Mutating an antibody Fv against a carrier domain-containing protein

Target, a carrier domain-containing protein: MKEQEVITIITKIFQDTFPELKGSDLDMEKHHEDFERWDSFTHMDLISKVEEAFEIVLEIDEVIALHTPNAFVHLVLSKKGS

Starting Fv, numbered sequentially along each chain: VH: EVQLLESGGGLVQPGGSLRLSCAASGFTFSKNYMAWVRQAPGKGLEWVSRISKEGSYIHYADSVKGRFTISRDNSKNTLYLQMNSLRAEDTAVYYCAGRDSSGHKDDGVPFFDGFDHWGQGTLVTVSS VL: DIQMTQSPSSLSASVGDRVTITCRASQSVRFLLAWYQQKPGKAPKLLIYKASTLHTGVPSRFSGSGSGTEFSLTISGLQPDDFATYYCQQHYSPSLTFGQGTKVEIK

Predicted starting complex, target first:
């Protein structure tokens, strides 16, 4: 999968999960602490959407390491590039 | 040192109202989600409601939807529970509970740390 | 809501015993399960989160295991301070449901 294709899908997943992002550019390096609504519940919602969209299963160590939108992109590229 | 202190409990008639408060100190209140958990006398723990850091993302247990309103004032480090249309089954000790993300000790996100801080509880008795 | 069912409801044990409490979820909660200890008249205390991670200051005789729908709390070498009621709680869905509790009593 090409990186830009992954970025496009991840961006849509974030926009679907965080309505306040609608019509705004997603800062790929924005830390989860700077999102008001990024908590355990929205985190698992993001995880589920990413797992479904890319047909992957994330392990606990992978789930807890995702601090930014770009971390999701890199994780997906890592799992699909093998 | 993190402290949570509930107040506002008491005896109230069915159909009445009470407002509970939880004063928080010793952590960055505005950075953490908060919850109310209750325990009826001799019974187990029951989650009541949860509120996000800024107060915009809220969930209620089905047993209290439409009757209870959770809110917070981050400028006062205070969590609230407005309880209306009270029923006998609402009789319980009400706990304020939270997670202190600043105490998180690994490289992972702190969201899954559980409720690590609890108040002492305030008793609400609903009796005719 | 996700239903959390603990087993057993109560047990009697002696100091030094190994006890195991189970928690079953009505649907997968992945690893998002916490365990709490509560003594009469006191607020609950967090023991374990993320199914198996010990909270700061919790003795190593406590351990948690499981994922998905089946979880266990084990106390190896029960101490007098461990006679209490134990609750599991799922953090997967916003409803944050608890199990009904397991009372551990001295034999």
């Amino acid at each position: 999968m090409k990186e830009q294709e992954v970025i496009t899908i991840i961006t849509k997943i974030f926009q679907d999960t965080f309505p306040e992002l609608k019509g705004s550019d997603l800062d790929m390096e924005k830390h989860h602490e700077d999102f008001e609504r990024w908590d355990s519940f929205t985190h698992m919602d993001l995880i589920s959407k990413v797992e479904e969209a890319f047909e992957i299963v994330l392990e606990i160590d992978e789930v807890i390491a995702l601090h930014t939108p770009n971390a999701f992109v890199h994780l997906v590229l890592s799992k699909k590039g093998s | 040192e993190v402290q949570l202190l509930e107040s506002g409990g008491g005896l109230v008639q069915p159909g009445g109202s009470l407002r509970l408060s939880c004063a928080a100190s010793g952590f960055t209140f505005s950075k953490n989600y908060m919850a109310w958990v209750r325990q009826a006398p001799g019974k187990g723990l029951e989650w009541v409601s949860r509120i996000s850091k800024e107060g915009s993302y809220i969930h209620y247990a089905d047993s209290v939807k439409g009757r209870f309103t959770i809110s917070r004032d981050n400028s006062k480090n205070t969590l609230y529970l407005q309880m209306n249309s009270l029923r006998a089954e609402d009789t319980a000790v009400y706990y304020c509970a939270g997670r202190d993300s600043s105490g998180h000790k690994d490289d992972g996100v702190p969201f899954f740390d559980g409720f690590d801080h609890w108040g002492q509880g305030t008793l609400v008795t609903v009796s005719s | 809501d996700i239903q959390m069912t603990q087993s057993p409801s109560s047990l009697s044990a002696s100091v030094g015993d190994r006890v195991t409490i189970t928690c079953r979820a009505s649907q997968s909660v992945r690893f998002l399960l916490a365990w709490y200890q509560q003594k009469p008249g006191k607020a609950p205390k967090l023991l374990i989160y993320k199914a198996s991670t010990l909270h700061t200051g919790v003795p190593s005789r406590f351990s948690g295991s499981g994922s998905g729908t089946e979880f266990s709390l084990t106390i190896s070498g029960l101490q007098p301070d461990d006679f209490a009621t134990y609750y599991c709680q799922q953090h997967y869905s916003p409803s944050l449901t608890f199990g009904q509790g397991t009372k551990v009593e001295i034999k």

All structures and effects on binding here are a prediction model's estimates, not measurements.

1. Problem: Rate heavy-chain Y57E + light-chain K50M against the baseline (the best design so far): predicted to help, hurt, or be neutral? Solution: Neutral in the prediction, so the starting design stays. In CDR-H2, E57 keeps tyrosine's contact with target R37 and adds a salt bridge. In CDR-L2, K50 only grazes target I60 and I64, whereas M50 settles against I64. Heavy-chain E54 and S56 lose hydrogen bonds to target E36, which may cancel these gains.

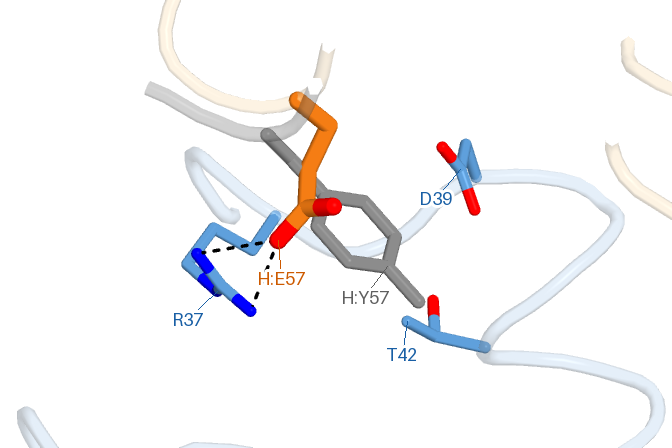
Heavy-chain Y57E near target R37, D39 and T42, with the old side chain gray, the new one orange and target residues blue. Throughout, dashed lines are the polar contacts of just the one model drawn; the text goes by what most predictions agree on, which may be fewer bonds.

2. Problem: Can I order heavy-chain E54D + F111G without worrying about losing predicted binding? Solution: Yes, binding is predicted to improve, and this variant becomes the baseline. In CDR-H3, F111 lies against target H32, W38, D39, S40 and H43, while glycine merely brushes S40. Heavy-chain V109 now reaches W38 and D39, though it loses its backbone bond to target I64, so removing the ring may let the loop reseat. In CDR-H2, D54 still touches target E36, but with like charges close and no backbone hydrogen bond. Neither mutation can be credited alone.

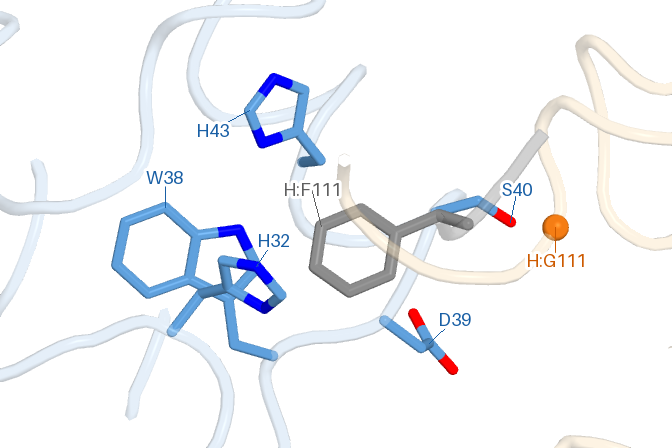
Heavy-chain F111G near target H32, W38, D39, S40 and H43.

3. Problem: Would heavy-chain S52K + G111H be expected to bind less well than the baseline? Solution: Yes, far weaker binding is predicted, and the model cannot place the variant reliably. S52, in CDR-H2, has no stable target contact in the baseline, and G111 only skims target S40. Both replacements are larger, so crowding is plausible but unconfirmed.

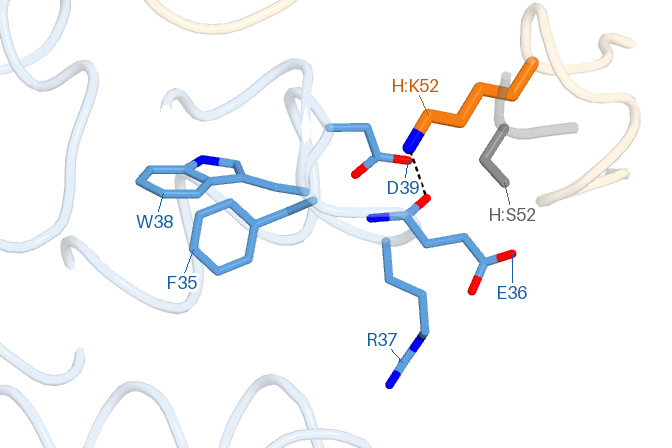
Heavy-chain S52K near target F35, E36, R37, W38 and D39.

4. Problem: Would heavy-chain K31G + light-chain F31L strengthen the modelled grip on the target? Solution: No, the predicted grip weakens greatly, and no dependable binding position emerges. Heavy-chain K31, in CDR-H1, makes no lasting contact. Light-chain F31, in CDR-L1, covers a hydrophobic helical patch formed by target I60, V63 and I64. Leucine is also hydrophobic, but may lack the breadth to cover it.

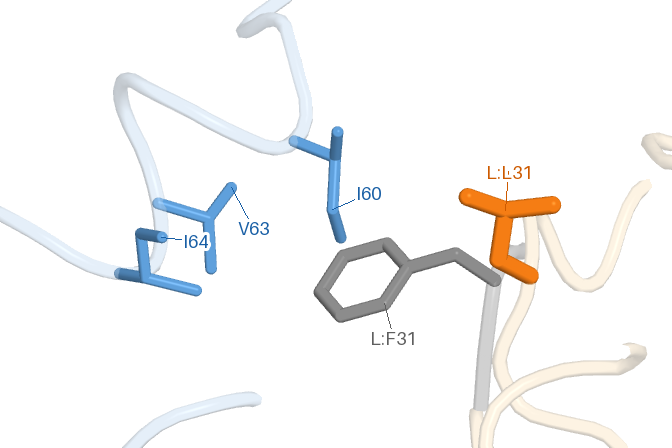
Light-chain F31L near target I60, V63 and I64.

5. Problem: Rate heavy-chain Y57D + light-chain F31V: helps, hurts, or neutral in the model? Solution: It hurts predicted binding severely, leaving the complex's arrangement uncertain. The variant gives up the Y57 ring against target R37 and T42, and the F31 ring against target I60, V63 and I64. Since an acid at heavy-chain 57 is tolerated in variant 1, suspicion leans toward the small valine.

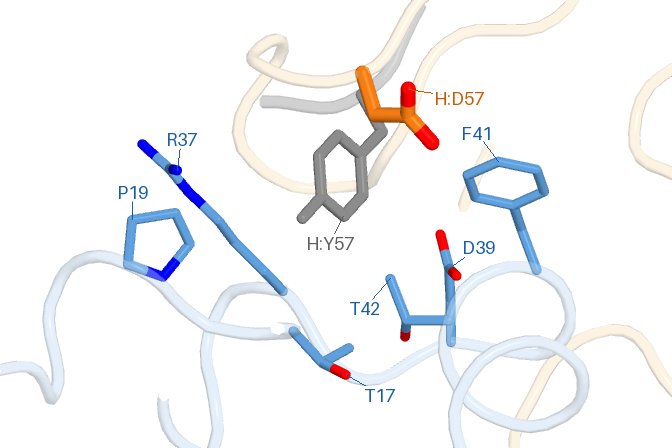
Heavy-chain Y57D near target T17, P19, R37, D39, F41 and T42.

6. Problem: Can I order heavy-chain S56Y + light-chain F31S without risking predicted binding? Solution: No, binding is expected to drop sharply, and the Fv cannot be positioned with confidence. Tyrosine adds bulk in CDR-H2, where S56 just grazes target E36 and R37. Serine offers the target's I60, V63 and I64 patch little nonpolar surface. Results with leucine, valine and serine together suggest that F31 matters, although each comes with a second mutation.

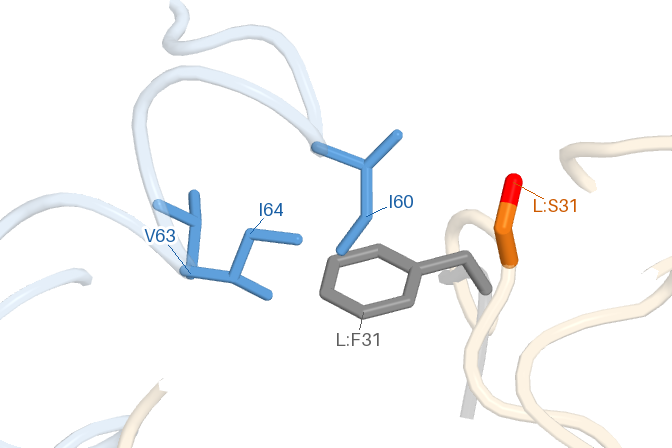
Light-chain F31S near target I60, V63 and I64.

7. Problem: Would one anticipate weaker predicted binding from heavy-chain S52E + light-chain L32D? Solution: Yes, much weaker binding is expected, with no trustworthy docking. L32, in CDR-L1, rests against target M44, a nonpolar partner poorly suited to aspartate. At heavy-chain 52, both charges have now accompanied large losses, which could reflect limited room rather than the sign of the charge.

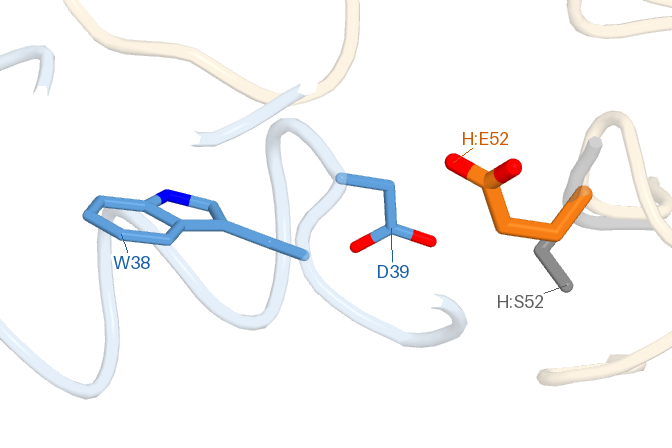
Heavy-chain S52E near target W38 and D39, with the variant laid onto the earlier design's pose.

8. Problem: Would heavy-chain V109I + D116A strengthen the predicted grip? Solution: Yes, it strengthens modelled binding and becomes the baseline. Both sites are in CDR-H3. I109 meets the same target residues as valine (H32, W38, D39 and H43), perhaps filling the space better, while position 116 has no stable contact before or after. Heavy-chain S52 now touches target E36, heavy-chain P110 touches target D39, and light-chain H91 gains a backbone hydrogen bond to target S40. Either mutation could be responsible.

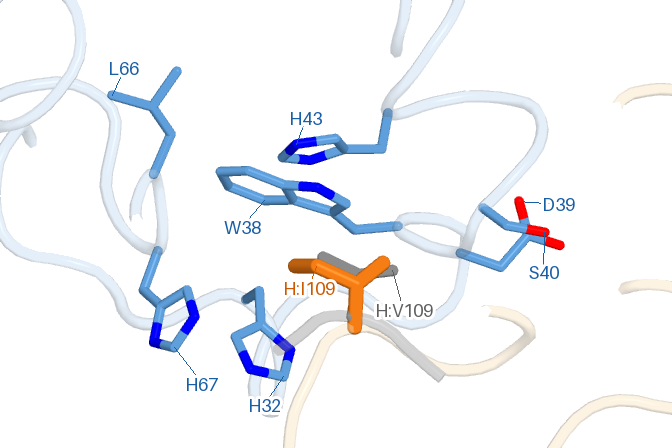
Heavy-chain V109I near target H32, W38, D39, S40, H43, L66 and H67.

9. Problem: Rate the predicted effect of heavy-chain F112V + light-chain P94M: helps, hurts, or neutral? Solution: It hurts badly in the model, which settles on no reliable complex. F112, in CDR-H3, spans target S40, H43, M44 and I64, a reach valine probably cannot match. P94, in CDR-L3, sits against target F41, and methionine removes proline's backbone constraint there.

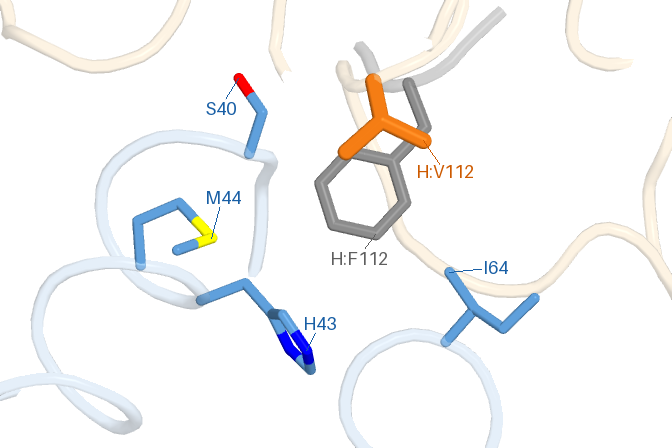
Heavy-chain F112V near target S40, H43, M44 and I64.

10. Problem: Can I order heavy-chain D106G + F112L and expect to keep binding? Solution: No, predicted binding falls steeply. Position 106, in CDR-H3, has no steady contact either way. L112 keeps target S40 but loses H43, M44 and I64, suggesting that hydrophobicity alone cannot replace the ring. Heavy-chain H59 also leaves target F41, and heavy-chain D54 and light-chain R30 lose hydrogen bonds to target E36 and L58, respectively.

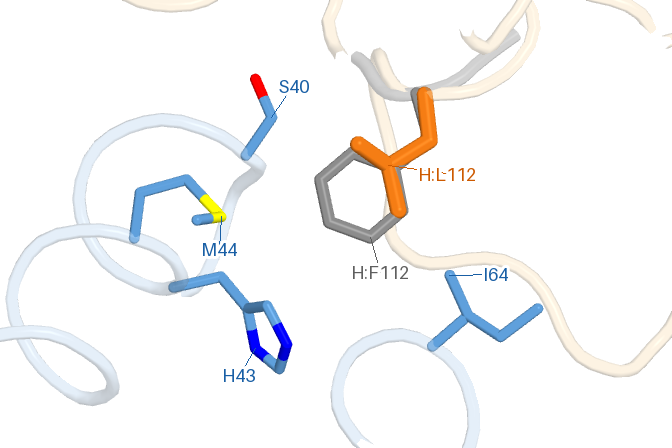
Heavy-chain F112L near target S40, H43, M44 and I64.

11. Problem: Is light-chain R30K + P94F predicted to bind less well than the baseline? Solution: Yes, far weaker binding is expected. In CDR-L1, R30 touches target M44, forms a salt bridge with E51 and hydrogen-bonds to the L58 backbone. Lysine, lacking arginine's branched tip, keeps only M44. F94 still meets target F41, but heavy-chain R50 and H59 and light-chain L96 no longer do, perhaps displaced by the added ring.

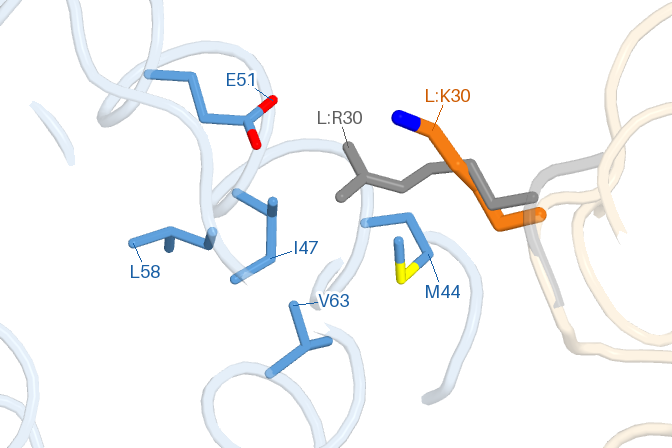
Light-chain R30K near target M44, I47, E51, L58 and V63.

12. Problem: Would heavy-chain I109F + P110R tighten the modelled grip? Solution: No, the predicted grip is much weaker. F109 keeps isoleucine's partners and adds target S40 and a backbone bond to I64. R110, however, trades proline's contact with target D39 and backbone bond with S40 for a backbone hydrogen bond to H32. Heavy-chain S52 and K53 also lose contacts with target E36. Proline may hold CDR-H3 in a useful shape, though its effect is not isolated.

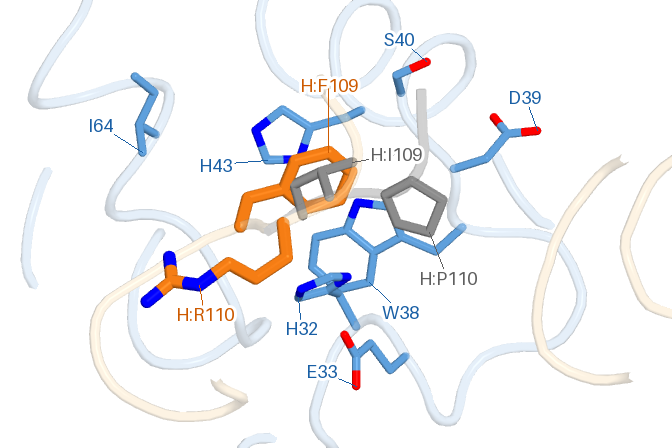
Heavy-chain I109F + P110R near target H32, E33, W38, D39, S40, H43 and I64.

13. Problem: Rate heavy-chain H59W + light-chain P94A: predicted to help, hurt, or be neutral? Solution: It is predicted to hurt greatly. Both original residues flank target F41. A94 keeps that contact, but W59, in CDR-H2, loses it, so a larger ring does not guarantee more packing. Heavy-chain S52 and K53 again lose contacts with target E36.

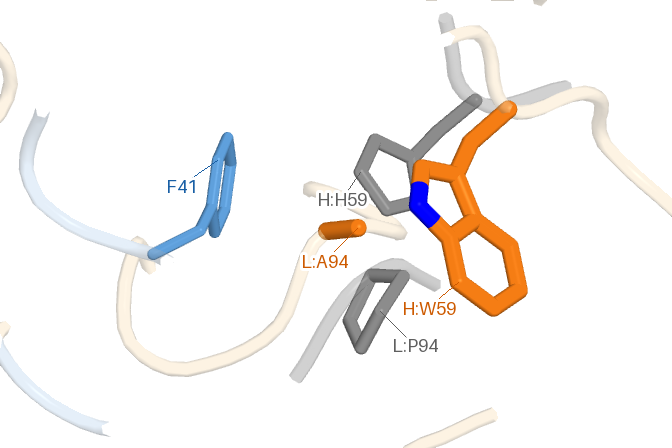
Heavy-chain H59W + light-chain P94A near target F41, with the old binder laid onto the new pose.

14. Problem: Can I order heavy-chain D54N + H59V without worrying about predicted binding? Solution: No, binding is expected to drop. N54 removes the like-charge pairing with target E36 and hydrogen-bonds to it, but D54's backbone bond disappears, along with E36 contacts from heavy-chain S52 and K53. V59, like tryptophan, misses target F41, suggesting that histidine fits this spot better than either.

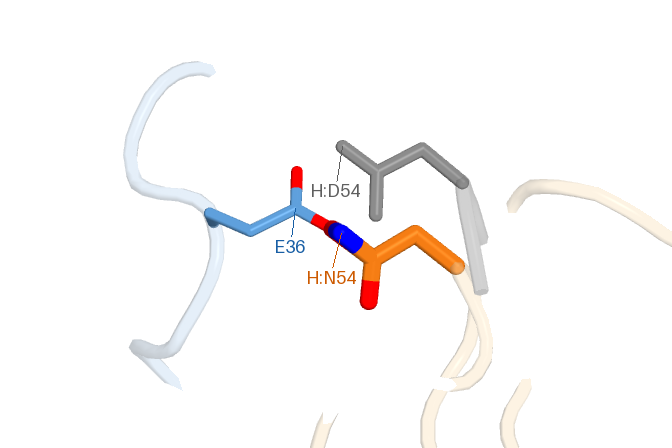
Heavy-chain D54N near target E36.

15. Problem: Would heavy-chain R50D + F112I be expected to bind less well than the baseline? Solution: Yes, weaker binding is predicted. In CDR-H2, R50 forms a salt bridge with target D39 and leans on F41; aspartate loses the bridge and scarcely reaches F41. I112 only brushes target S40 and I64. Heavy-chain S52 and K53 lose target E36 contacts, while heavy-chain Y33 and Y57 gain contact with D39, perhaps softening the loss.

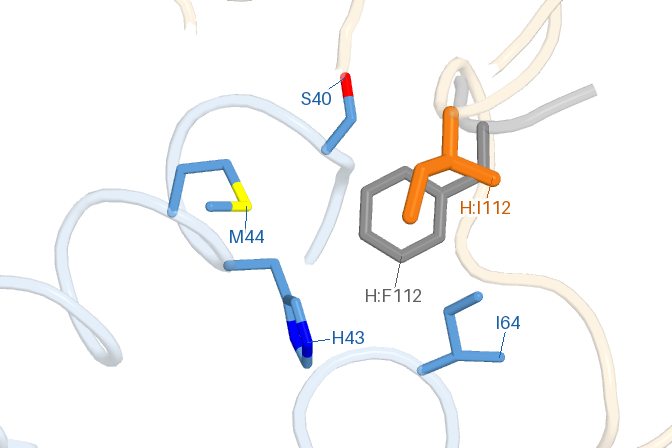
Heavy-chain F112I near target S40, H43, M44 and I64.

16. Problem: Would heavy-chain F112Y + light-chain L96P strengthen the predicted grip? Solution: No, the modelled grip weakens greatly. Y112 keeps target S40 and I64 and hydrogen-bonds to H43, but stops packing against H43 and M44; its hydroxyl may fit poorly here. In CDR-L3, P96 loses leucine's contact with target F41. Heavy-chain S52 and K53 lose target E36 contacts too, a change that recurs with unrelated mutations and so says little about the cause.

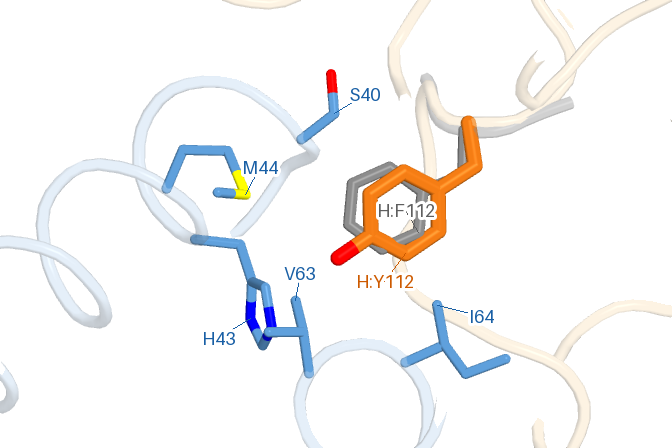
Heavy-chain F112Y near target S40, H43, M44, V63 and I64.

17. Problem: Rate heavy-chain F112Y + light-chain R30K: helps, hurts, or neutral in the model? Solution: It hurts predicted binding severely, and the binding position is unresolved. The variant alters both the ring spanning target S40, H43, M44 and I64 and the arginine linking target E51 and L58. Each mutation loses contacts in an earlier variant, so both may contribute, however conservative they look.

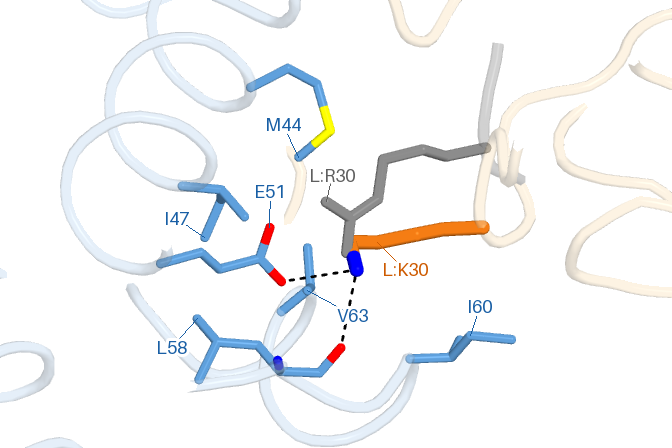
Light-chain R30K near target M44, I47, E51, L58, I60 and V63.

18. Problem: Can I order heavy-chain R99Y + light-chain L32V without worrying about losing predicted binding? Solution: Yes, binding is predicted to improve, and this variant becomes the baseline. Position 99, in CDR-H3, has no stable target contact as either residue. V32 keeps leucine's nonpolar contact with target M44. The gains lie elsewhere: heavy-chain Y33 hydrogen-bonds to the target E36 backbone and touches D39, and heavy-chain Y57 hydrogen-bonds to D39. The mutated residues' own contacts do not explain the improvement.

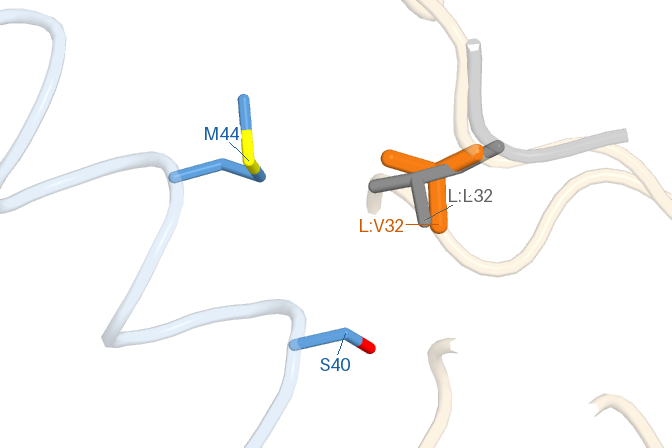
Light-chain L32V near target S40 and M44.

The best design overall is variant 18, which carries heavy-chain E54D + R99Y + V109I + F111G + D116A and light-chain L32V. It is predicted to bind far better than the start, with a confidently modelled interface.

Final sequence: VH: EVQLLESGGGLVQPGGSLRLSCAASGFTFSKNYMAWVRQAPGKGLEWVSRISKDGSYIHYADSVKGRFTISRDNSKNTLYLQMNSLRAEDTAVYYCAGYDSSGHKDDGIPGFDGFAHWGQGTLVTVSS VL: DIQMTQSPSSLSASVGDRVTITCRASQSVRFVLAWYQQKPGKAPKLLIYKASTLHTGVPSRFSGSGSGTEFSLTISGLQPDDFATYYCQQHYSPSLTFGQGTKVEIK

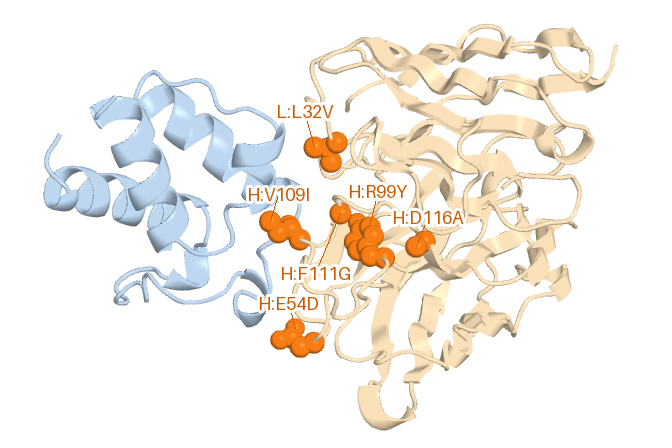
The whole final complex, with the target pale blue, the binder pale orange and side chains that differ from the start as orange spheres.

What does this target want from a binder? Because mutations come in pairs, preferences at single positions remain inferences. On the target's hydrophobic helical surface, the predictions favor phenylalanine at heavy-chain 112, against S40, H43, M44 and I64, and at light-chain 31, against I60, V63 and I64. A small nonpolar residue at light-chain 32 suits target M44, and heavy-chain H59 with light-chain P94 and L96 surrounds target F41.

For the polar sites, the predictions favor arginine at light-chain 30, for target E51 and the L58 backbone, and at heavy-chain 50, for target D39. Heavy-chain Y33, S52, K53, D54 and Y57 supply hydrogen bonds to the target loop from E36 to D39. In CDR-H3, the favored run is I109, P110 and G111: a branched hydrophobic residue beside target H32, W38 and H43, then a rigid residue and a minimal one.

The predictions argue against replacing either phenylalanine or either arginine, even conservatively, against large charged residues at heavy-chain 52, against an acid facing target M44, and against disturbing the residues around target F41.